# Side-chain changes in a minibinder against an NAD(P)-dependent oxidoreductase

The target is an NAD(P)-dependent oxidoreductase from Saprospirales, or possibly one domain of it.

Target sequence: MEKISQQEIEVIILRVGYFTGKNYALGLLPILLPRLKTHLVPWIENGKTTLPLINGADIGLAFRLSASVELKVSFNIVDIVGKNTPTVREVFNYLHEKYNYPLPHFSVSFRFAYAFARFVRWIYHVIPSDPLIVPAIVLLLEETYATNEKAGKLLGYHPEIHWKKSIDMQIEEMKVKQISNMKMNKEK

Starting minibinder: LSERRRRVVIVLLPRSVIDIEARAEQVRPQFPGPVEFIVIKGDFGEADRERLLELARRRLEAAR

All structures and outcomes here are computational predictions, not laboratory measurements.

## 1. V8N, R15N, R49I

Binder V8, in the first strand, makes backbone hydrogen bonds with target E10 and I12. The backbone of binder loop residue R15 bonds to target E142, and R49, in the second helix, rests against target F75. Swapped into the starting design, the three changes are predicted to impair binding severely. No reliable complex emerges. Asparagine suits strands less well than valine and may weaken the pairing, but no change is tested alone.

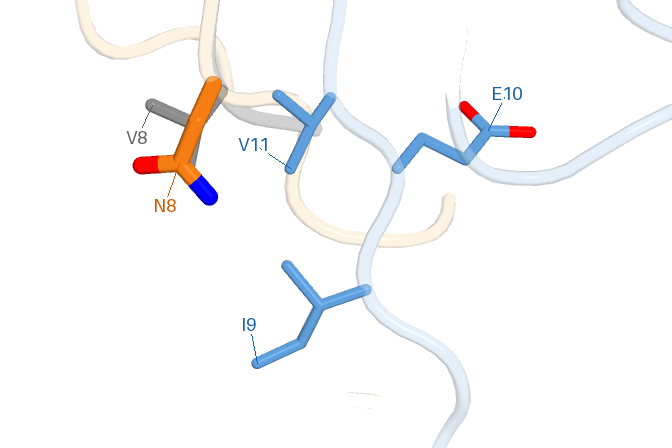
V8N near target I9, E10 and V11, with the old side chain gray, the new one orange and target residues blue. In every panel, a dashed line is a polar contact in that particular model; the discussion ignores those that don't recur across predictions.

## 2. S2P

Binder S2, in the N-terminal loop, has no persistent target contact. The S2P variant should bind about as well as the starting design. Proline also makes no lasting contact, and binder F37 loses target A67. The position probably lies too far from the interface to matter.

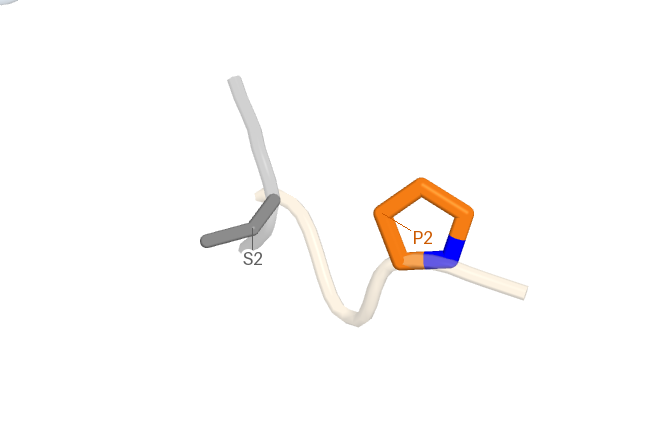
S2P, with the old binder laid onto the new pose and no target residue close enough to draw.

## 3. R5Q

Binder R5, in the same loop, lies against target E8 and E10. R5Q has an essentially neutral influence on predicted binding. Glutamine gives up both contacts, while binder R23 gains target F19 and binder F37 loses target A67. Despite its acidic neighbors, this arginine appears dispensable.

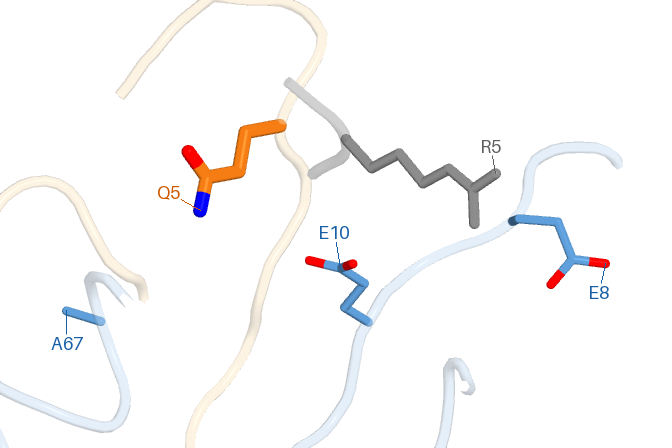
R5Q beside target E8, E10 and A67.

## 4. V9I, Q26F, Q30M

Binder V9, in the first strand, touches target L14 and S66. In the first helix, Q26 hydrogen-bonds to the backbone of target N23, and Q30 has no stable partner. Together, the changes boost predicted binding, and this variant becomes the current lead.

Binder I9 additionally reaches target I12, F26 packs against target F19, N23 and L26, and M30 meets target I59, G60 and F63. Burying more nonpolar surface probably outweighs the lost hydrogen bond, although the credit cannot be divided among the three.

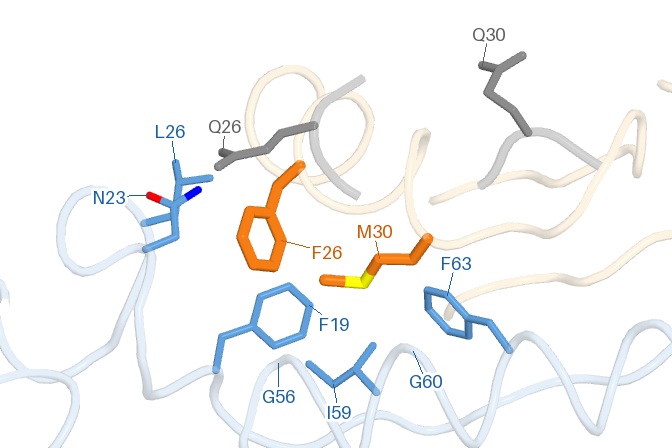
Q26F and Q30M among target F19, N23, L26, G56, I59, G60 and F63.

## 5. R6P, F26P, R49Q

Binder R6, just before the first strand, shares a backbone hydrogen bond with target E10. Binder F26 covers target F19, N23 and L26, and R49 contacts target F75. The variant should bind far less tightly than the current lead.

P6 keeps the backbone bond and Q49 still meets F75, but P26 loses its contacts and the binder shifts. Replacing an aromatic ring with a helix-disrupting proline is a plausible cause.

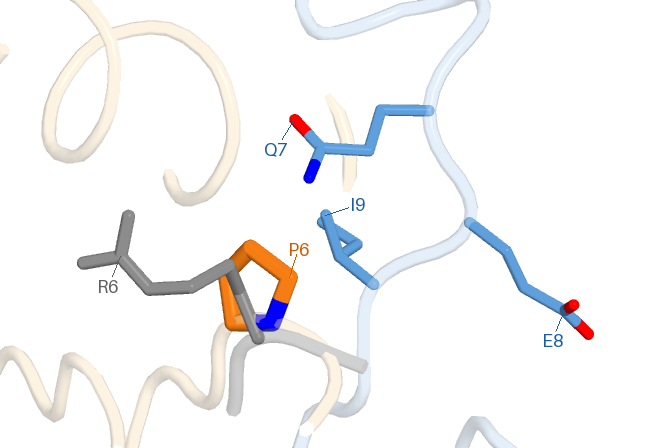
R6P beside target Q7, E8 and I9.

## 6. L12A

Binder L12, in the first strand, packs against target I13 and R15 and makes backbone hydrogen bonds with target L14 and V16. L12A leaves predicted binding about the same. Alanine loses I13 but retains the R15 contact and both bonds, suggesting that the backbone matters more here than side-chain bulk.

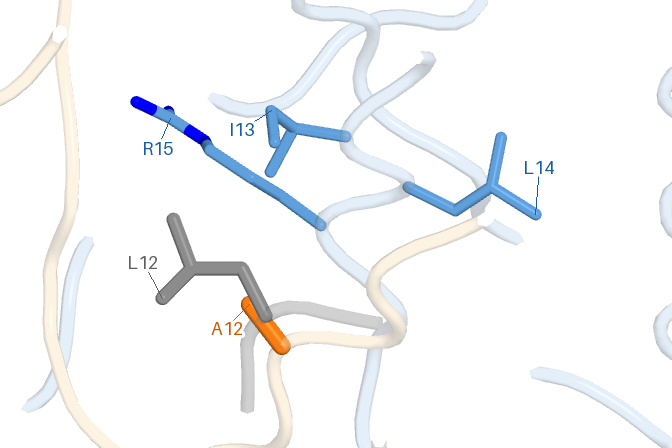
L12A beside target I13, L14 and R15.

## 7. I10M, L13I, V27A

Binder I10 pairs its backbone with target I12 and L14 and lays its side chain against target V11 and I13. On the same binder strand, L13 grazes target V16, while V27, in the first helix, contacts target F63. The combination is expected to bind far more weakly than the current lead. The complex cannot be modelled with confidence. All three positions remain nonpolar, so shape or size may be the problem.

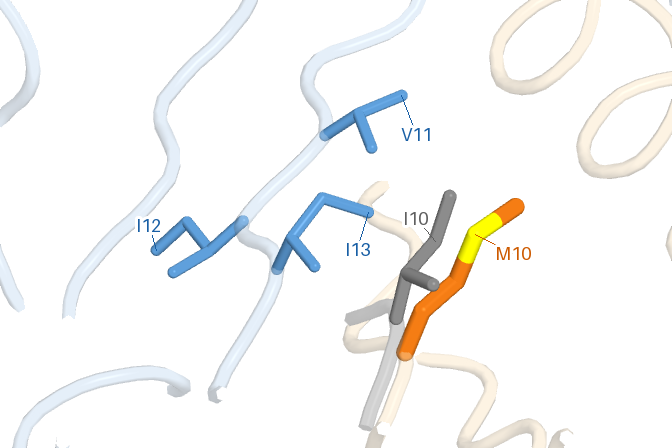
I10M near target V11, I12 and I13.

## 8. R23I, M30P, F31P

In the binder's first helix, R23 touches target L26, and M30 touches target I59, G60 and F63. F31, in the following loop, also meets F63. These changes disfavor binding in the prediction.

Binder I23 contacts target F19, P30 trades I59 and G60 for target A67, and P31 has no lasting partner. Consecutive prolines may distort the helix end while removing two large nonpolar side chains.

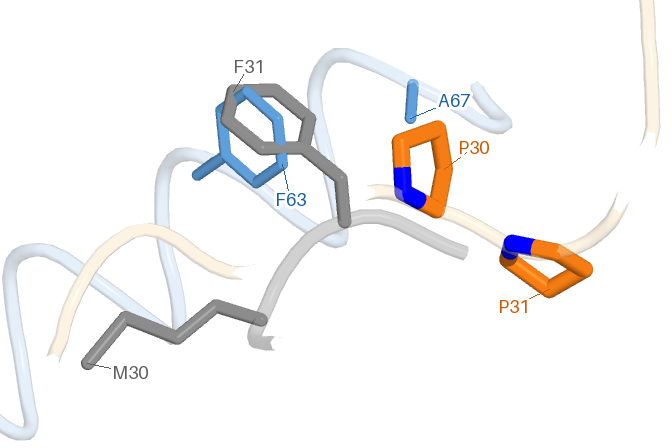
M30P and F31P near target F63 and A67, with the old binder laid onto the new pose.

## 9. L13Y

Binder L13, in the first strand, only brushes target V16. Swapped into the current lead, L13Y is predicted to impair binding sharply. Tyrosine contacts target R15, and binder R7 loses target V69. These small differences do not explain so large an effect, though the bulkier ring may fit poorly.

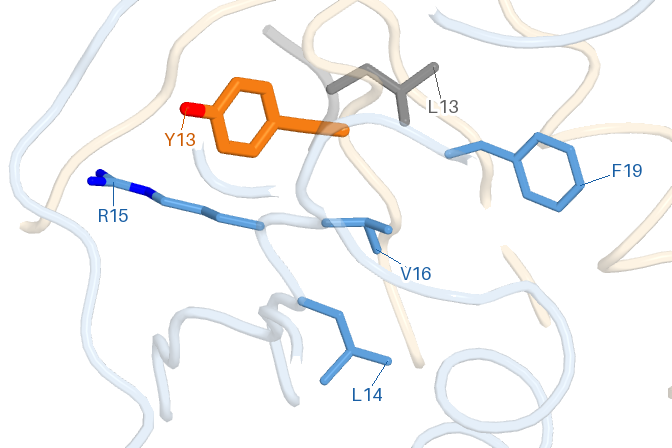
L13Y near target L14, R15, V16 and F19.

## 10. V8H, L12K, E46Q

Binder V8 and L12 both pair with the target strand, and L12 also touches target I13 and R15. Binder E46, in a loop, contacts target I77. The variant should bind much less tightly than the current lead. No dependable binding mode is found. Lysine would bring a positive charge near target R15, and histidine may weaken the strand, but neither explanation is tested separately.

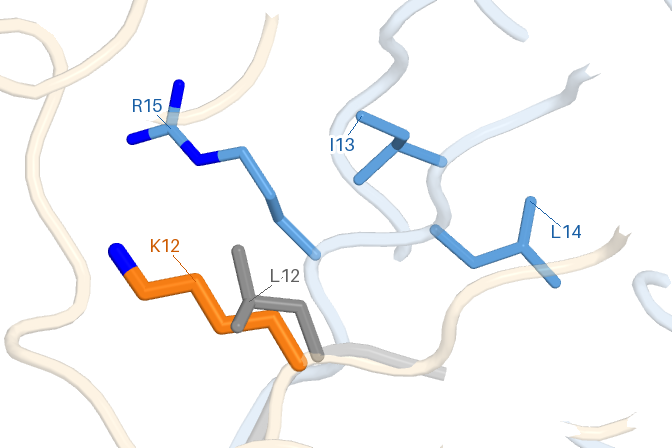
L12K near target I13, L14 and R15.

## 11. I10Y, L52E, R57H

Binder I10 sits against target V11 and I13. In the second helix, L52 packs against target I13 and F75, and R57 lightly touches target I9. This set strongly disfavors modelled binding.

Y10 preserves the isoleucine's contacts, H57 skims target V11, and E52 loses both partners as the binder shifts. A carboxylate is probably a poor match for the nonpolar I13 and F75 surface.

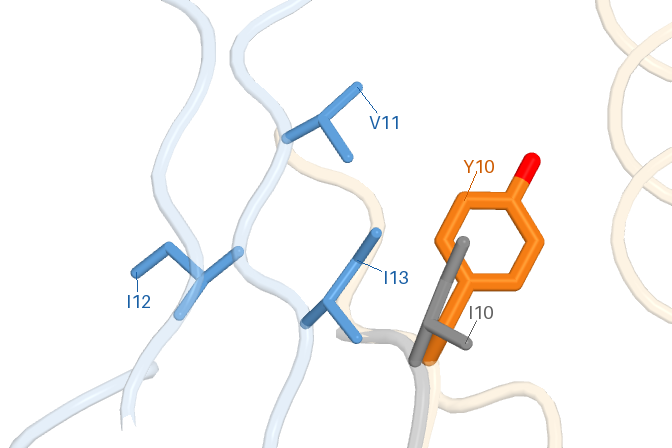
I10Y beside target V11, I12 and I13.

## 12. R23D, P32R, E46Y

Binder R23 contacts target L26, while binder loop residues P32 and E46 meet target R64 and A67, and target I77, respectively. In the current lead, these changes are predicted to weaken binding greatly. The binder has no trustworthy placement. Aspartate near a nonpolar patch and arginine near target R64 are both possible liabilities.

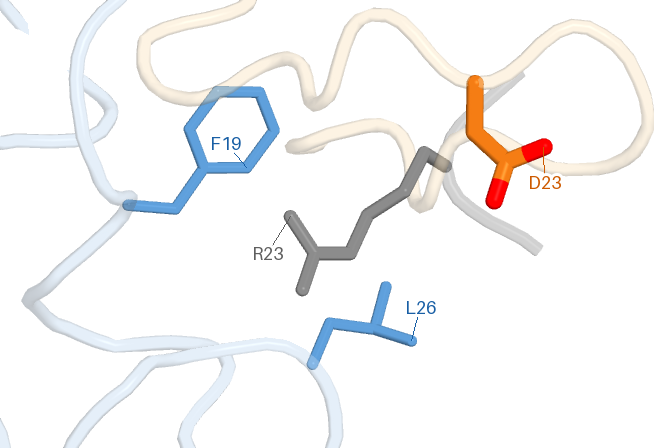
R23D near target F19 and L26, with the variant laid onto the earlier design's pose.

## 13. I9V, L12I, L52M

Binder I9 touches target I12, L14 and S66, binder L12 touches target I13 and R15, and binder L52 touches target I13 and F75. The variant should bind less tightly than the current lead.

The new residues at 12 and 52 keep their partners, but V9 no longer reaches target I12, and binder M30 loses target I59. The loss is consistent with a benefit from isoleucine at position 9, without isolating it.

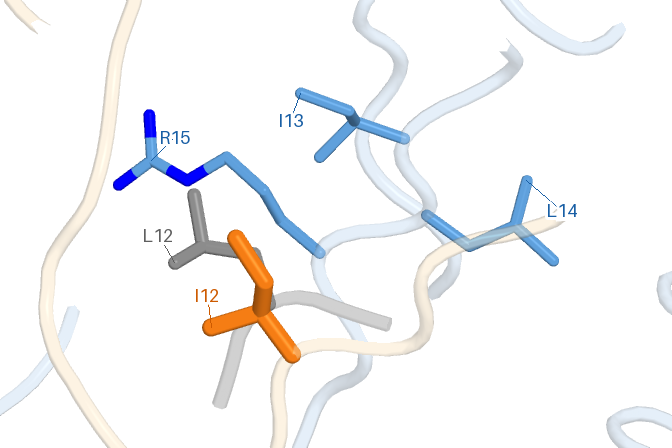
L12I beside target I13, L14 and R15.

## 14. R23Y

Binder R23, in the first helix, leans on target L26. R23Y favors predicted binding, and this variant becomes the current lead. Tyrosine makes only light contacts, with target V16, F19, L26 and I59, while binder M30 loses I59. An uncharged ring probably suits this hydrophobic patch better than arginine, though such slight contacts explain the gain only in part.

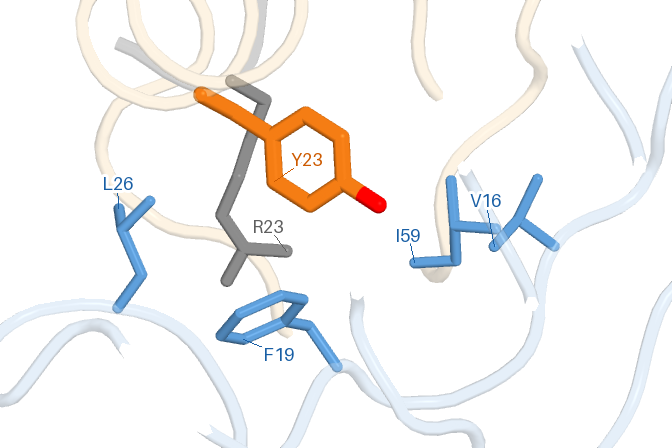
R23Y among target V16, F19, L26 and I59.

## 15. R4L, L12I, L52E

Binder R4, in the N-terminal loop, hydrogen-bonds to the backbone of target S68 and V69. Binder L12 contacts target I13 and R15, and L52 contacts target I13 and F75. Together, the changes markedly impair predicted binding.

L4 loses the hydrogen bonds and just reaches target Q7, while position 12 keeps its contacts. E52 forms a salt bridge with target R15, but binder R49 leaves F75 and approaches that same positive charge. The new ion pair apparently cannot offset these losses.

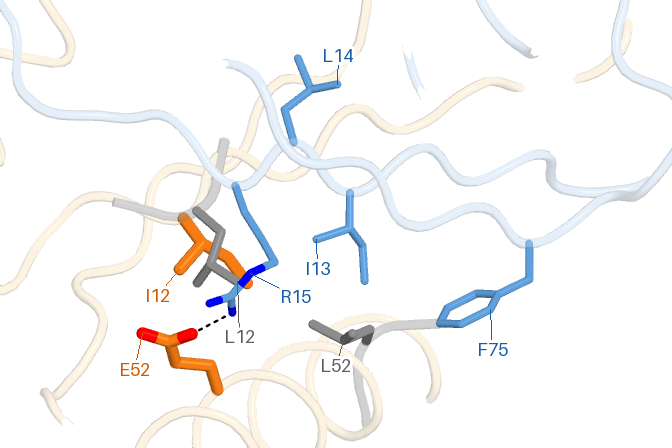
L12I and L52E near target I13, L14, R15 and F75.

## 16. I10S, Y23A, L52F

Binder I10 and L52 share target I13 and also touch target V11 and F75, respectively. Binder Y23 lightly contacts target V16, F19, L26 and I59. The variant should bind far less tightly than the current lead. No credible complex forms in the prediction. Serine and alanine remove nonpolar surface, and phenylalanine may crowd its site, but their effects cannot be separated.

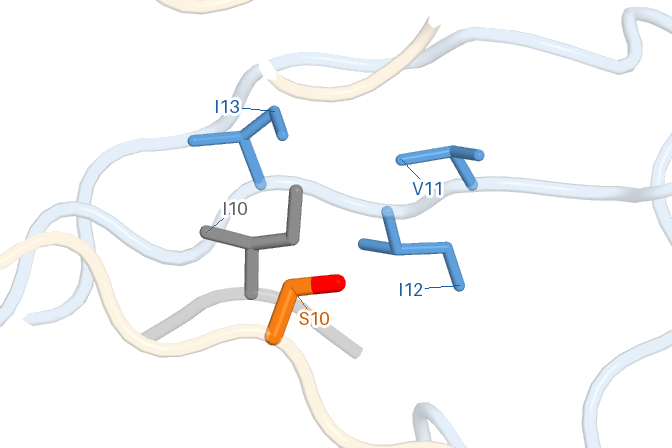
I10S near target V11, I12 and I13, with the variant laid onto the earlier design's pose.

## Final design

The best design is variant 14, which carries V9I, R23Y, Q26F and Q30M. Its interface is modelled with confidence, and it is predicted to bind far better than the starting design.

Final sequence: LSERRRRVIIVLLPRSVIDIEAYAEFVRPMFPGPVEFIVIKGDFGEADRERLLELARRRLEAAR

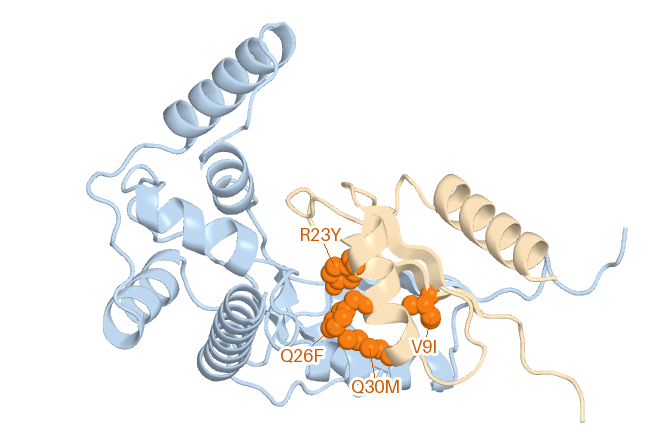
The final complex, with the target pale blue, the binder pale orange and the side chains that differ from the start as orange spheres.

## What the predictions favor

The predictions favor a binder that pairs its backbone with the target strand from E10 to V16, through binder positions 6, 8, 10 and 12. The best design has aliphatic side chains along this stretch: V8, I9, I10, V11 and L13, with either leucine or alanine tolerated at 12. Binder R4 and R7 add hydrogen bonds to the target backbone from S66 to V69, and binder R15 and S16 bond to target E142.

Nonpolar packing flanks the strand. On one side, the models favor aromatic residues at binder 23 and 26, near target F19 and L26, and methionine at 30, against target F63. On the other, binder L52 and L53 cover target V11, I13 and F75. Binder positions 2 and 5 appear more permissive.

The clearest change to avoid is tyrosine at binder 13. Prolines at 26, 30 and 31, polar residues at 8 and 10, lysine at 12 and acidic residues at 23 or 52 also accompany weaker predicted binding, although each appears only alongside other changes.